Q: A histidine on a target helix is ringed by side chains from a nanobody. The target is an IS200/IS605 family transposase from Pseudomonadota, or possibly one domain of it.

Target sequence: MKLQSGSHSVFNLKVHLVFVVAYRRKAISARILSDLHHWFSEACLYSGVELIEFSGESDHVHLLVGMKPSVRLSDLVRTLKSYSSSKIRLNHWVEIRKKLWGTRFWSRSYCAISVGDGATTEIIKRYIQQQDKPR

Starting nanobody: QVQLVESGGGLVQPGGSLRLSCAASGFTFSSYFMNWYRQVPGQGLEWVTSISTNGKGAYADSVKGRFTVSRDNPKSTVSLQMNSLKPEDTGVYYCMASPVKNPGEEHWGQGTQVTVSS

With residues numbered sequentially along each chain, not by an antibody scheme, how do the two meet?

A: That histidine is the target's His38, hydrogen-bonded to the binder's Asn35, Tyr37 and Ser50. Nearby, the binder's Phe33 lies against the target's Glu42, Leu45 and Tyr46, while CDR3 reaches across to the target's Tyr83, Lys87 and Leu90. All structures and outcomes here are computed, not measured, and real binding may differ.

Q: The first round is Glu106Asp, in the binder's CDR3. What happens?

A: Predicted affinity is much higher, and this becomes the baseline, the design that later replacements build on. Both acids form a salt bridge with the target's Lys87, so the contacts alone don't explain the gain. The shorter aspartate may hold that bridge with less freedom to move.

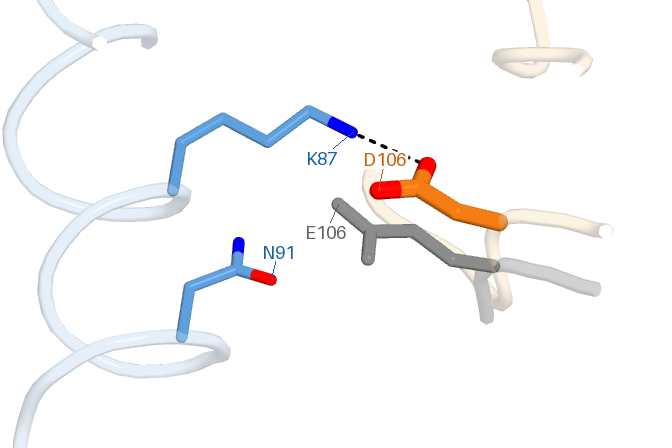
Glu106Asp beside the target's Lys87 and Asn91, with the old side chain gray, the new one orange and target residues blue. In every panel, a dashed line is a polar contact in that particular model; some don't hold up in repeat predictions, and the text doesn't count them.

Q: What about Ser98Arg + Asp106Trp, both in CDR3?

A: A large predicted loss, so the baseline stays. Ser98 hydrogen-bonds to the target's Glu42 and Asp106 pairs with its Lys87, but the variant cannot be placed reliably. Added bulk at either position, or the missing negative charge, could be responsible.

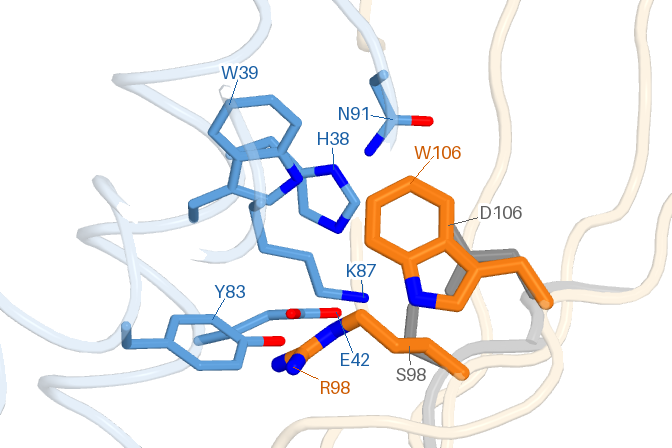
Ser98Arg + Asp106Trp laid onto the baseline pose, near the target's His38, Glu42 and Lys87.

Q: And Ala58Gly + Gly104Asn, in CDR2 and CDR3?

A: The modelled interaction gets far weaker, with no dependable binding position, and the pair is dropped. Ala58 only grazes the target's Ser41 and Leu45, and Gly104 its Lys87 and Leu90. Such faint contacts explain little, though adding or removing a glycine can alter a loop's shape.

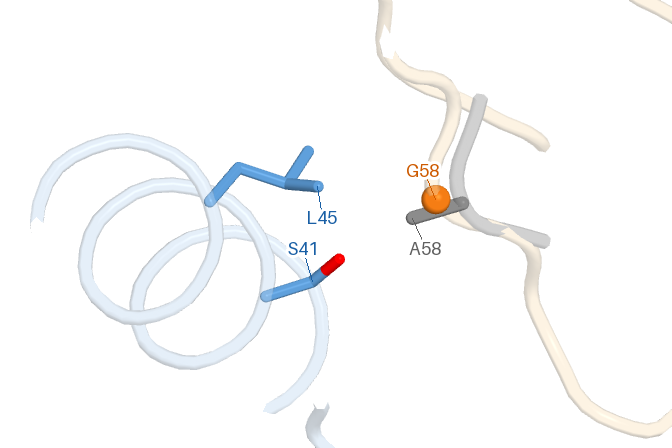
Ala58Gly beside the target's Ser41 and Leu45.

Q: How does Ser50Tyr + Val100Met fare?

A: It is a much poorer predicted binder and is not kept. In the baseline, CDR2's Ser50 hydrogen-bonds to the target's His38, and CDR3's Val100 rests on its Tyr46. The variant's placement is uncertain. A ring may crowd the histidine, but the methionine could also contribute.

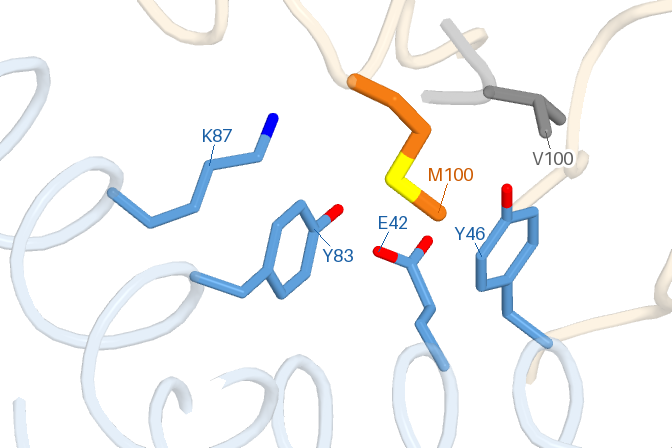
Val100Met laid onto the baseline pose, among the target's Glu42, Tyr46, Tyr83 and Lys87.

Q: What comes of Pro99Gln + Lys101Glu, in CDR3?

A: A predicted gain, and both replacements join Asp106 in the baseline. Pro99 has no consistent target contact, whereas Gln99 brushes the target's Tyr83. Glu101 lies against the target's Tyr46, as the lysine does. Between them, the binder's Val100 gains contact with the target's Glu42 and Tyr83. The loop may settle more closely, though neither replacement can be credited alone.

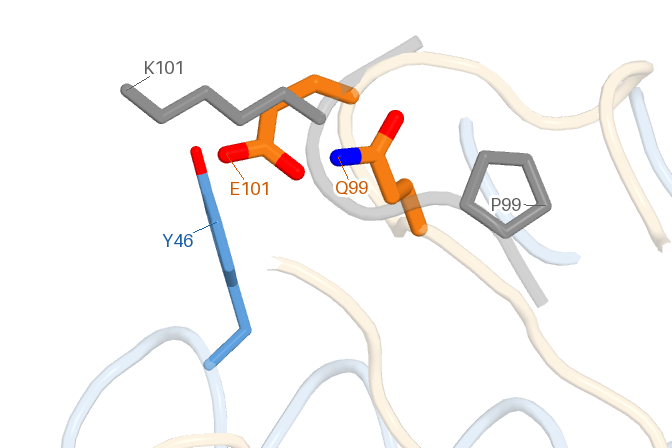
Pro99Gln + Lys101Glu with the target's Tyr46.

Q: What does Phe33Ser + Ser52Lys do, in CDR1 and CDR2?

A: Predicted affinity is far lower, leaving the baseline in place. Phe33 covers the target's Glu42, Leu45 and Tyr46, and Ser52 also meets that leucine. No trustworthy complex emerges for the variant. Losing the ring and putting a charge by a nonpolar patch are both plausible causes.

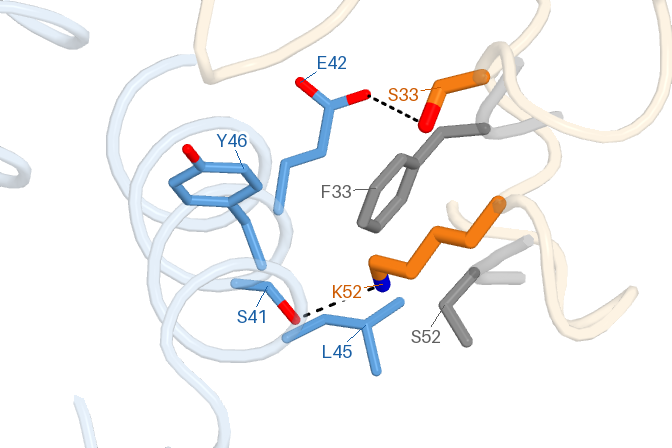
Phe33Ser + Ser52Lys near the target's Ser41, Glu42, Leu45 and Tyr46.

Q: And Tyr59His, in CDR2?

A: The prediction is essentially unchanged, so Tyr59 stays. Either ring makes only glancing contact with the target's His37, which suggests this side chain contributes little.

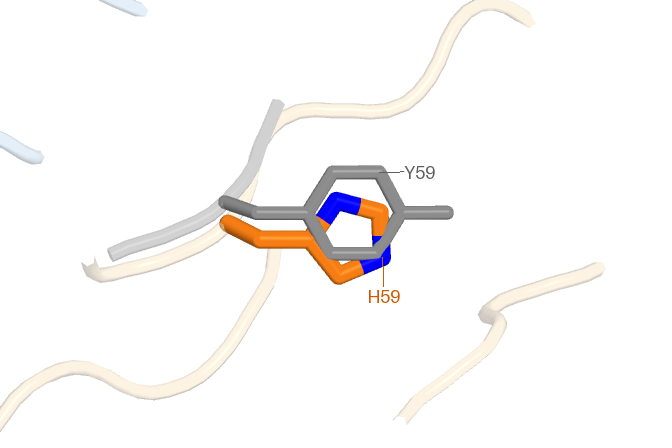
Tyr59His, with no target residue close enough to draw.

Q: What happens with Ser98Lys by itself?

A: The modelled interaction gets much weaker, and Ser98 is retained. Lysine might seem a natural partner for the target's Glu42, which the serine hydrogen-bonds to, yet the variant finds no convincing placement. There is probably too little room for a long, positive side chain, which would also fit the earlier result with arginine.

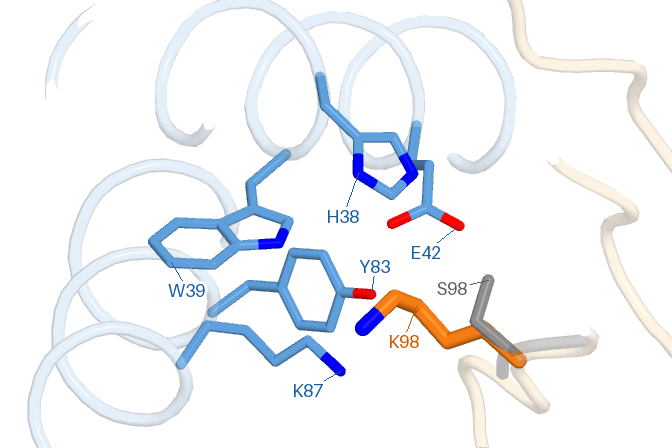
Ser98Lys laid onto the baseline pose, near the target's His38, Trp39, Glu42 and Lys87.

Q: How about Asn35Lys + Val100Met, in CDR1 and CDR3?

A: This is a large predicted loss, and neither is kept. Asn35 hydrogen-bonds to the target's His38. Lys35 instead forms a salt bridge with the target's Glu42 and a hydrogen bond to its Tyr83, but comes near the like charge of Lys87. Met100 keeps the valine's contacts with Tyr46 and Tyr83 but loses Glu42.

Q: Does the rest of the interface shift?

A: Yes. The binder's Tyr37 loses its hydrogen bonds to the target's Asp35 and His38, and the binder's Leu45 stops packing against the target's Arg31. The binder's Trp47 and Ser50 gain hydrogen bonds to His38 and Glu42, respectively. The new bonds apparently don't compensate for disturbing the original network.

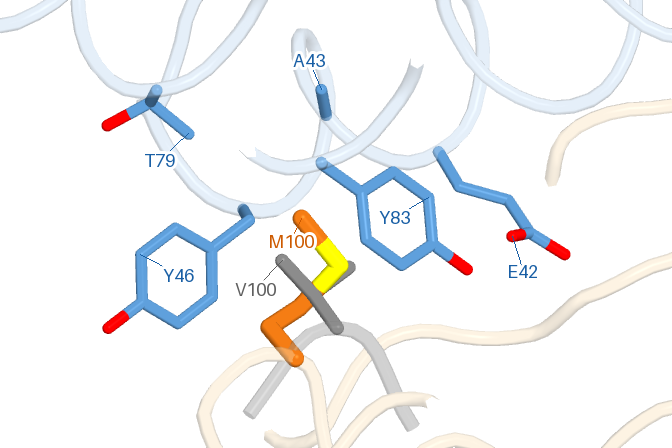
Val100Met among the target's Glu42, Ala43, Tyr46 and Tyr83.

Q: What does Ser52Ala do?

A: Predicted affinity holds about level, and Ser52 remains. Alanine sits against the target's Leu45 just as serine does, so the hydroxyl seems dispensable beside this nonpolar partner.

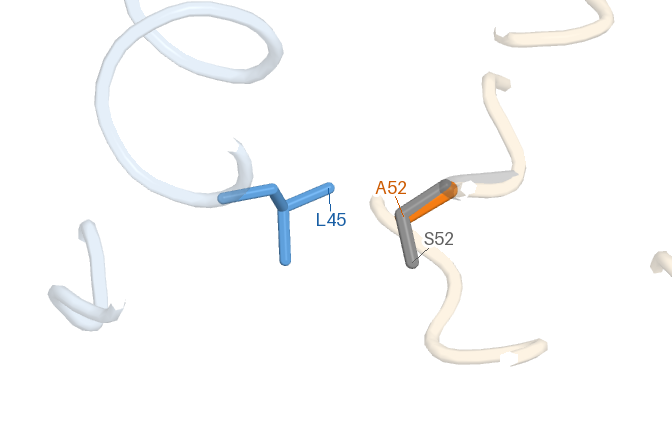
Ser52Ala beside the target's Leu45.

Q: And Ala58Asp + Asp106Tyr?

A: The pair makes a far poorer predicted binder, with no reliable placement, and is set aside. Tyrosine cannot reproduce Asp106's salt bridge to the target's Lys87, and Asp58 puts a charge where alanine skims the target's Ser41 and Leu45. Either could hurt.

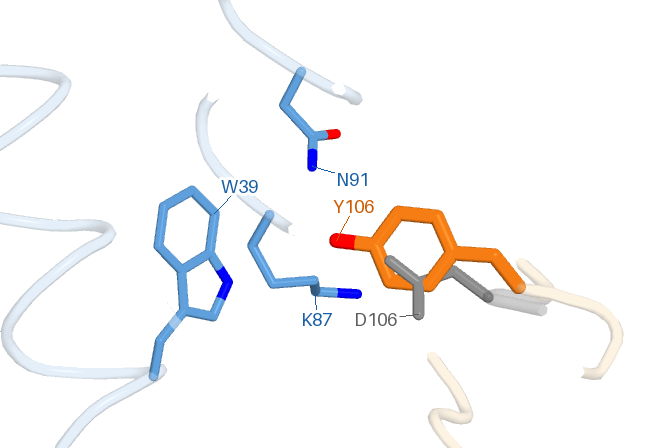
Asp106Tyr laid onto the baseline pose, near the target's Trp39, Lys87 and Asn91.

Q: What is the result of Val100Ile?

A: There is no appreciable predicted change, so the baseline keeps valine. Isoleucine still lies against the target's Tyr46 and Tyr83 but trades Glu42 for Ala43, while the binder's Glu101 gains a hydrogen bond to Tyr46. Either branched, nonpolar side chain appears to suit these rings.

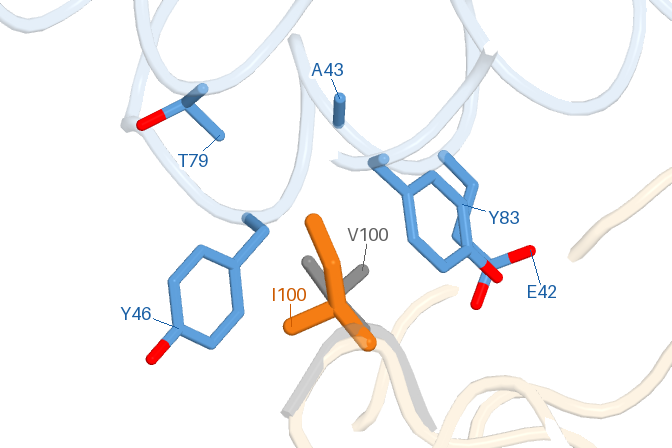
Val100Ile among the target's Glu42, Ala43, Tyr46 and Tyr83.

Q: How does Tyr59Arg compare?

A: The modelled interaction is about as strong as before, and tyrosine stays. Like tyrosine and histidine, arginine only brushes the target's His37. Even a positive charge seems to matter little at this edge.

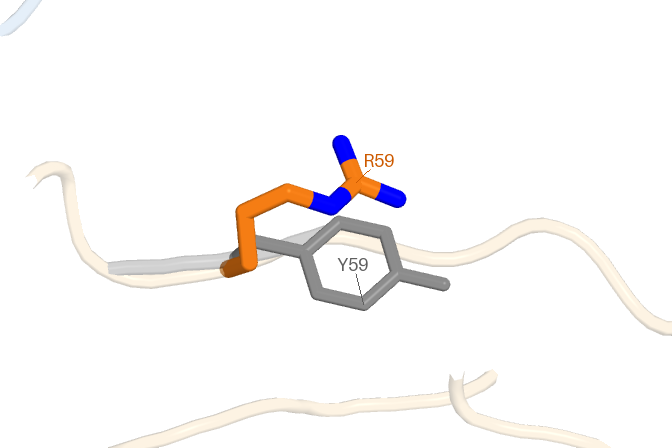
Tyr59Arg, with no target residue near enough to be shown.

Q: What about Ser50Phe alone?

A: Predicted affinity is much lower, so Ser50 stays. Phenylalanine cannot make serine's hydrogen bond to the target's His38, and the variant's position on the target is unresolved. Since the Tyr50 variant fares similarly despite having a hydroxyl, bulk is a likely problem too.

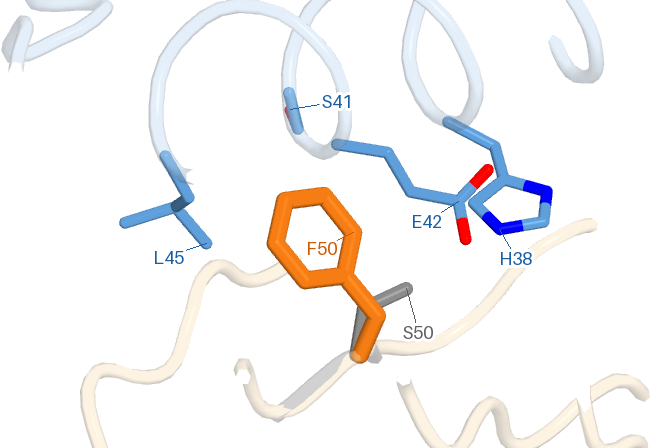
Ser50Phe laid onto the baseline pose, near the target's His38, Ser41, Glu42 and Leu45.

Q: And Lys56Leu, in CDR2?

A: It is about an equal predicted binder and is not adopted. Lysine has only marginal contact with the target's Leu45, while leucine settles against it. The match is chemically sensible, but an extra contact need not bring a predicted gain.

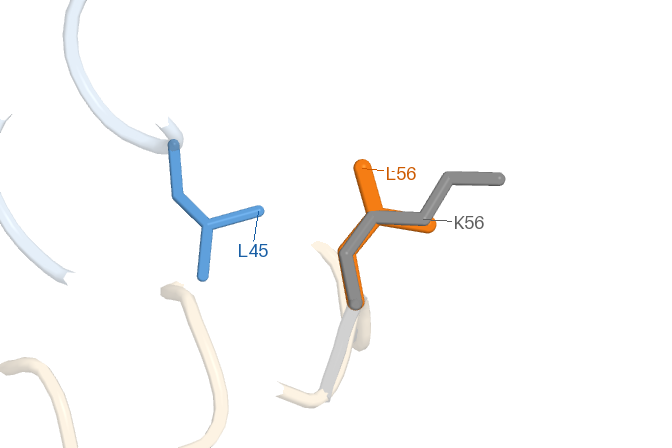
Lys56Leu beside the target's Leu45.

Q: What follows from Phe33Trp + Ser98Arg?

A: A large predicted loss, with the baseline unchanged. Phe33 and Ser98 both meet the target's Glu42, and with both enlarged, no credible arrangement appears. Given the result with Lys98, the arginine may be enough to explain this, so tryptophan's own effect remains unknown.

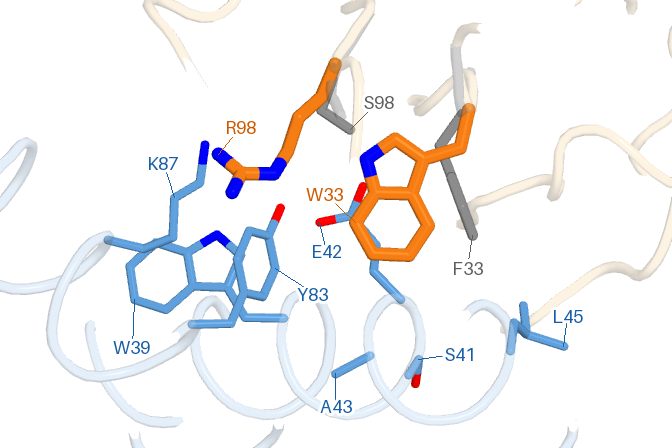
Phe33Trp + Ser98Arg laid onto the baseline pose, near the target's Glu42, Leu45, Tyr83 and Lys87.

Q: How does Val100Ile + Gly104Pro do?

A: The modelled interaction gets weaker, and the pair is not kept. Ile100 makes the same contacts as it does alone, and Glu101 again hydrogen-bonds to the target's Tyr46. Pro104, like glycine, just grazes the target's Leu90, but the binder's Pro103 loses contact with the target's Ser86. Because Val100Ile alone is neutral, the proline is the likely cause, perhaps by restricting the loop's backbone.

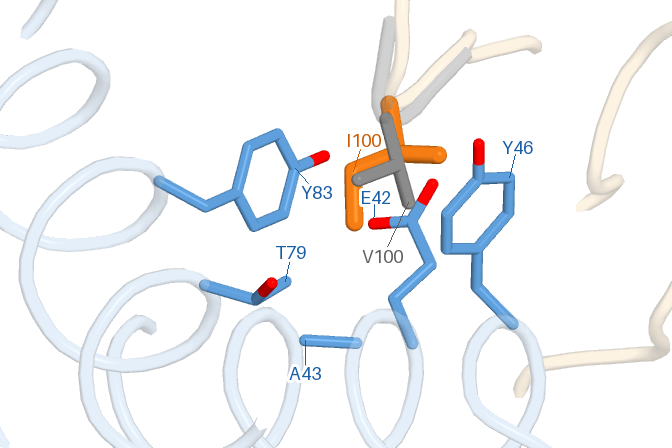
Val100Ile with the target's Glu42, Ala43, Tyr46, Thr79 and Tyr83.

Q: Which design is best overall?

A: The one carrying Pro99Gln + Lys101Glu + Glu106Asp, all in CDR3. Its predicted affinity is far higher than the starting nanobody's, and its interface is modelled with confidence.

Final sequence: QVQLVESGGGLVQPGGSLRLSCAASGFTFSSYFMNWYRQVPGQGLEWVTSISTNGKGAYADSVKGRFTVSRDNPKSTVSLQMNSLKPEDTGVYYCMASQVENPGEDHWGQGTQVTVSS

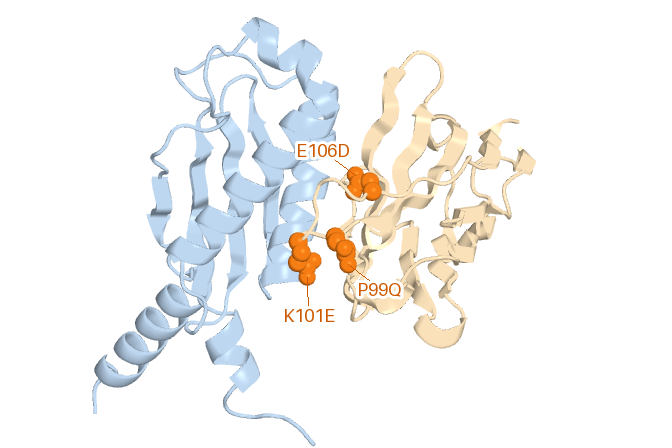
The whole final complex, with the target pale blue, the binder pale orange and side chains that differ from the start as orange spheres.

Q: What does this target want from a binder?

A: The predictions favor small polar side chains at the center: the binder's Asn35 and Ser50, joined by Tyr37, around the target's His38, and Ser98 facing its Glu42. The binder's framework Leu45 and Trp47 add packing and backbone hydrogen bonds along the same helical stretch, although no round varies them.

The favored design also keeps Phe33 over the target's Leu45 and Tyr46, and accepts valine or isoleucine at binder position 100 against the target's Tyr46 and Tyr83. The Gln99 and Glu101 pair flanks that position. The target's Lys87 is best met by a short acid, Asp106, alongside a backbone hydrogen bond from the binder's Pro103.

Binder positions 52, 56 and 59 tolerate the single replacements tried, with no predicted gain. The predictions argue against aromatic rings at 50, long positive side chains at 98 and, probably, proline at 104. Variants that give up Phe33, Asn35, Ala58 or the acid at 106 also fare poorly, though each carries another replacement that may share the blame.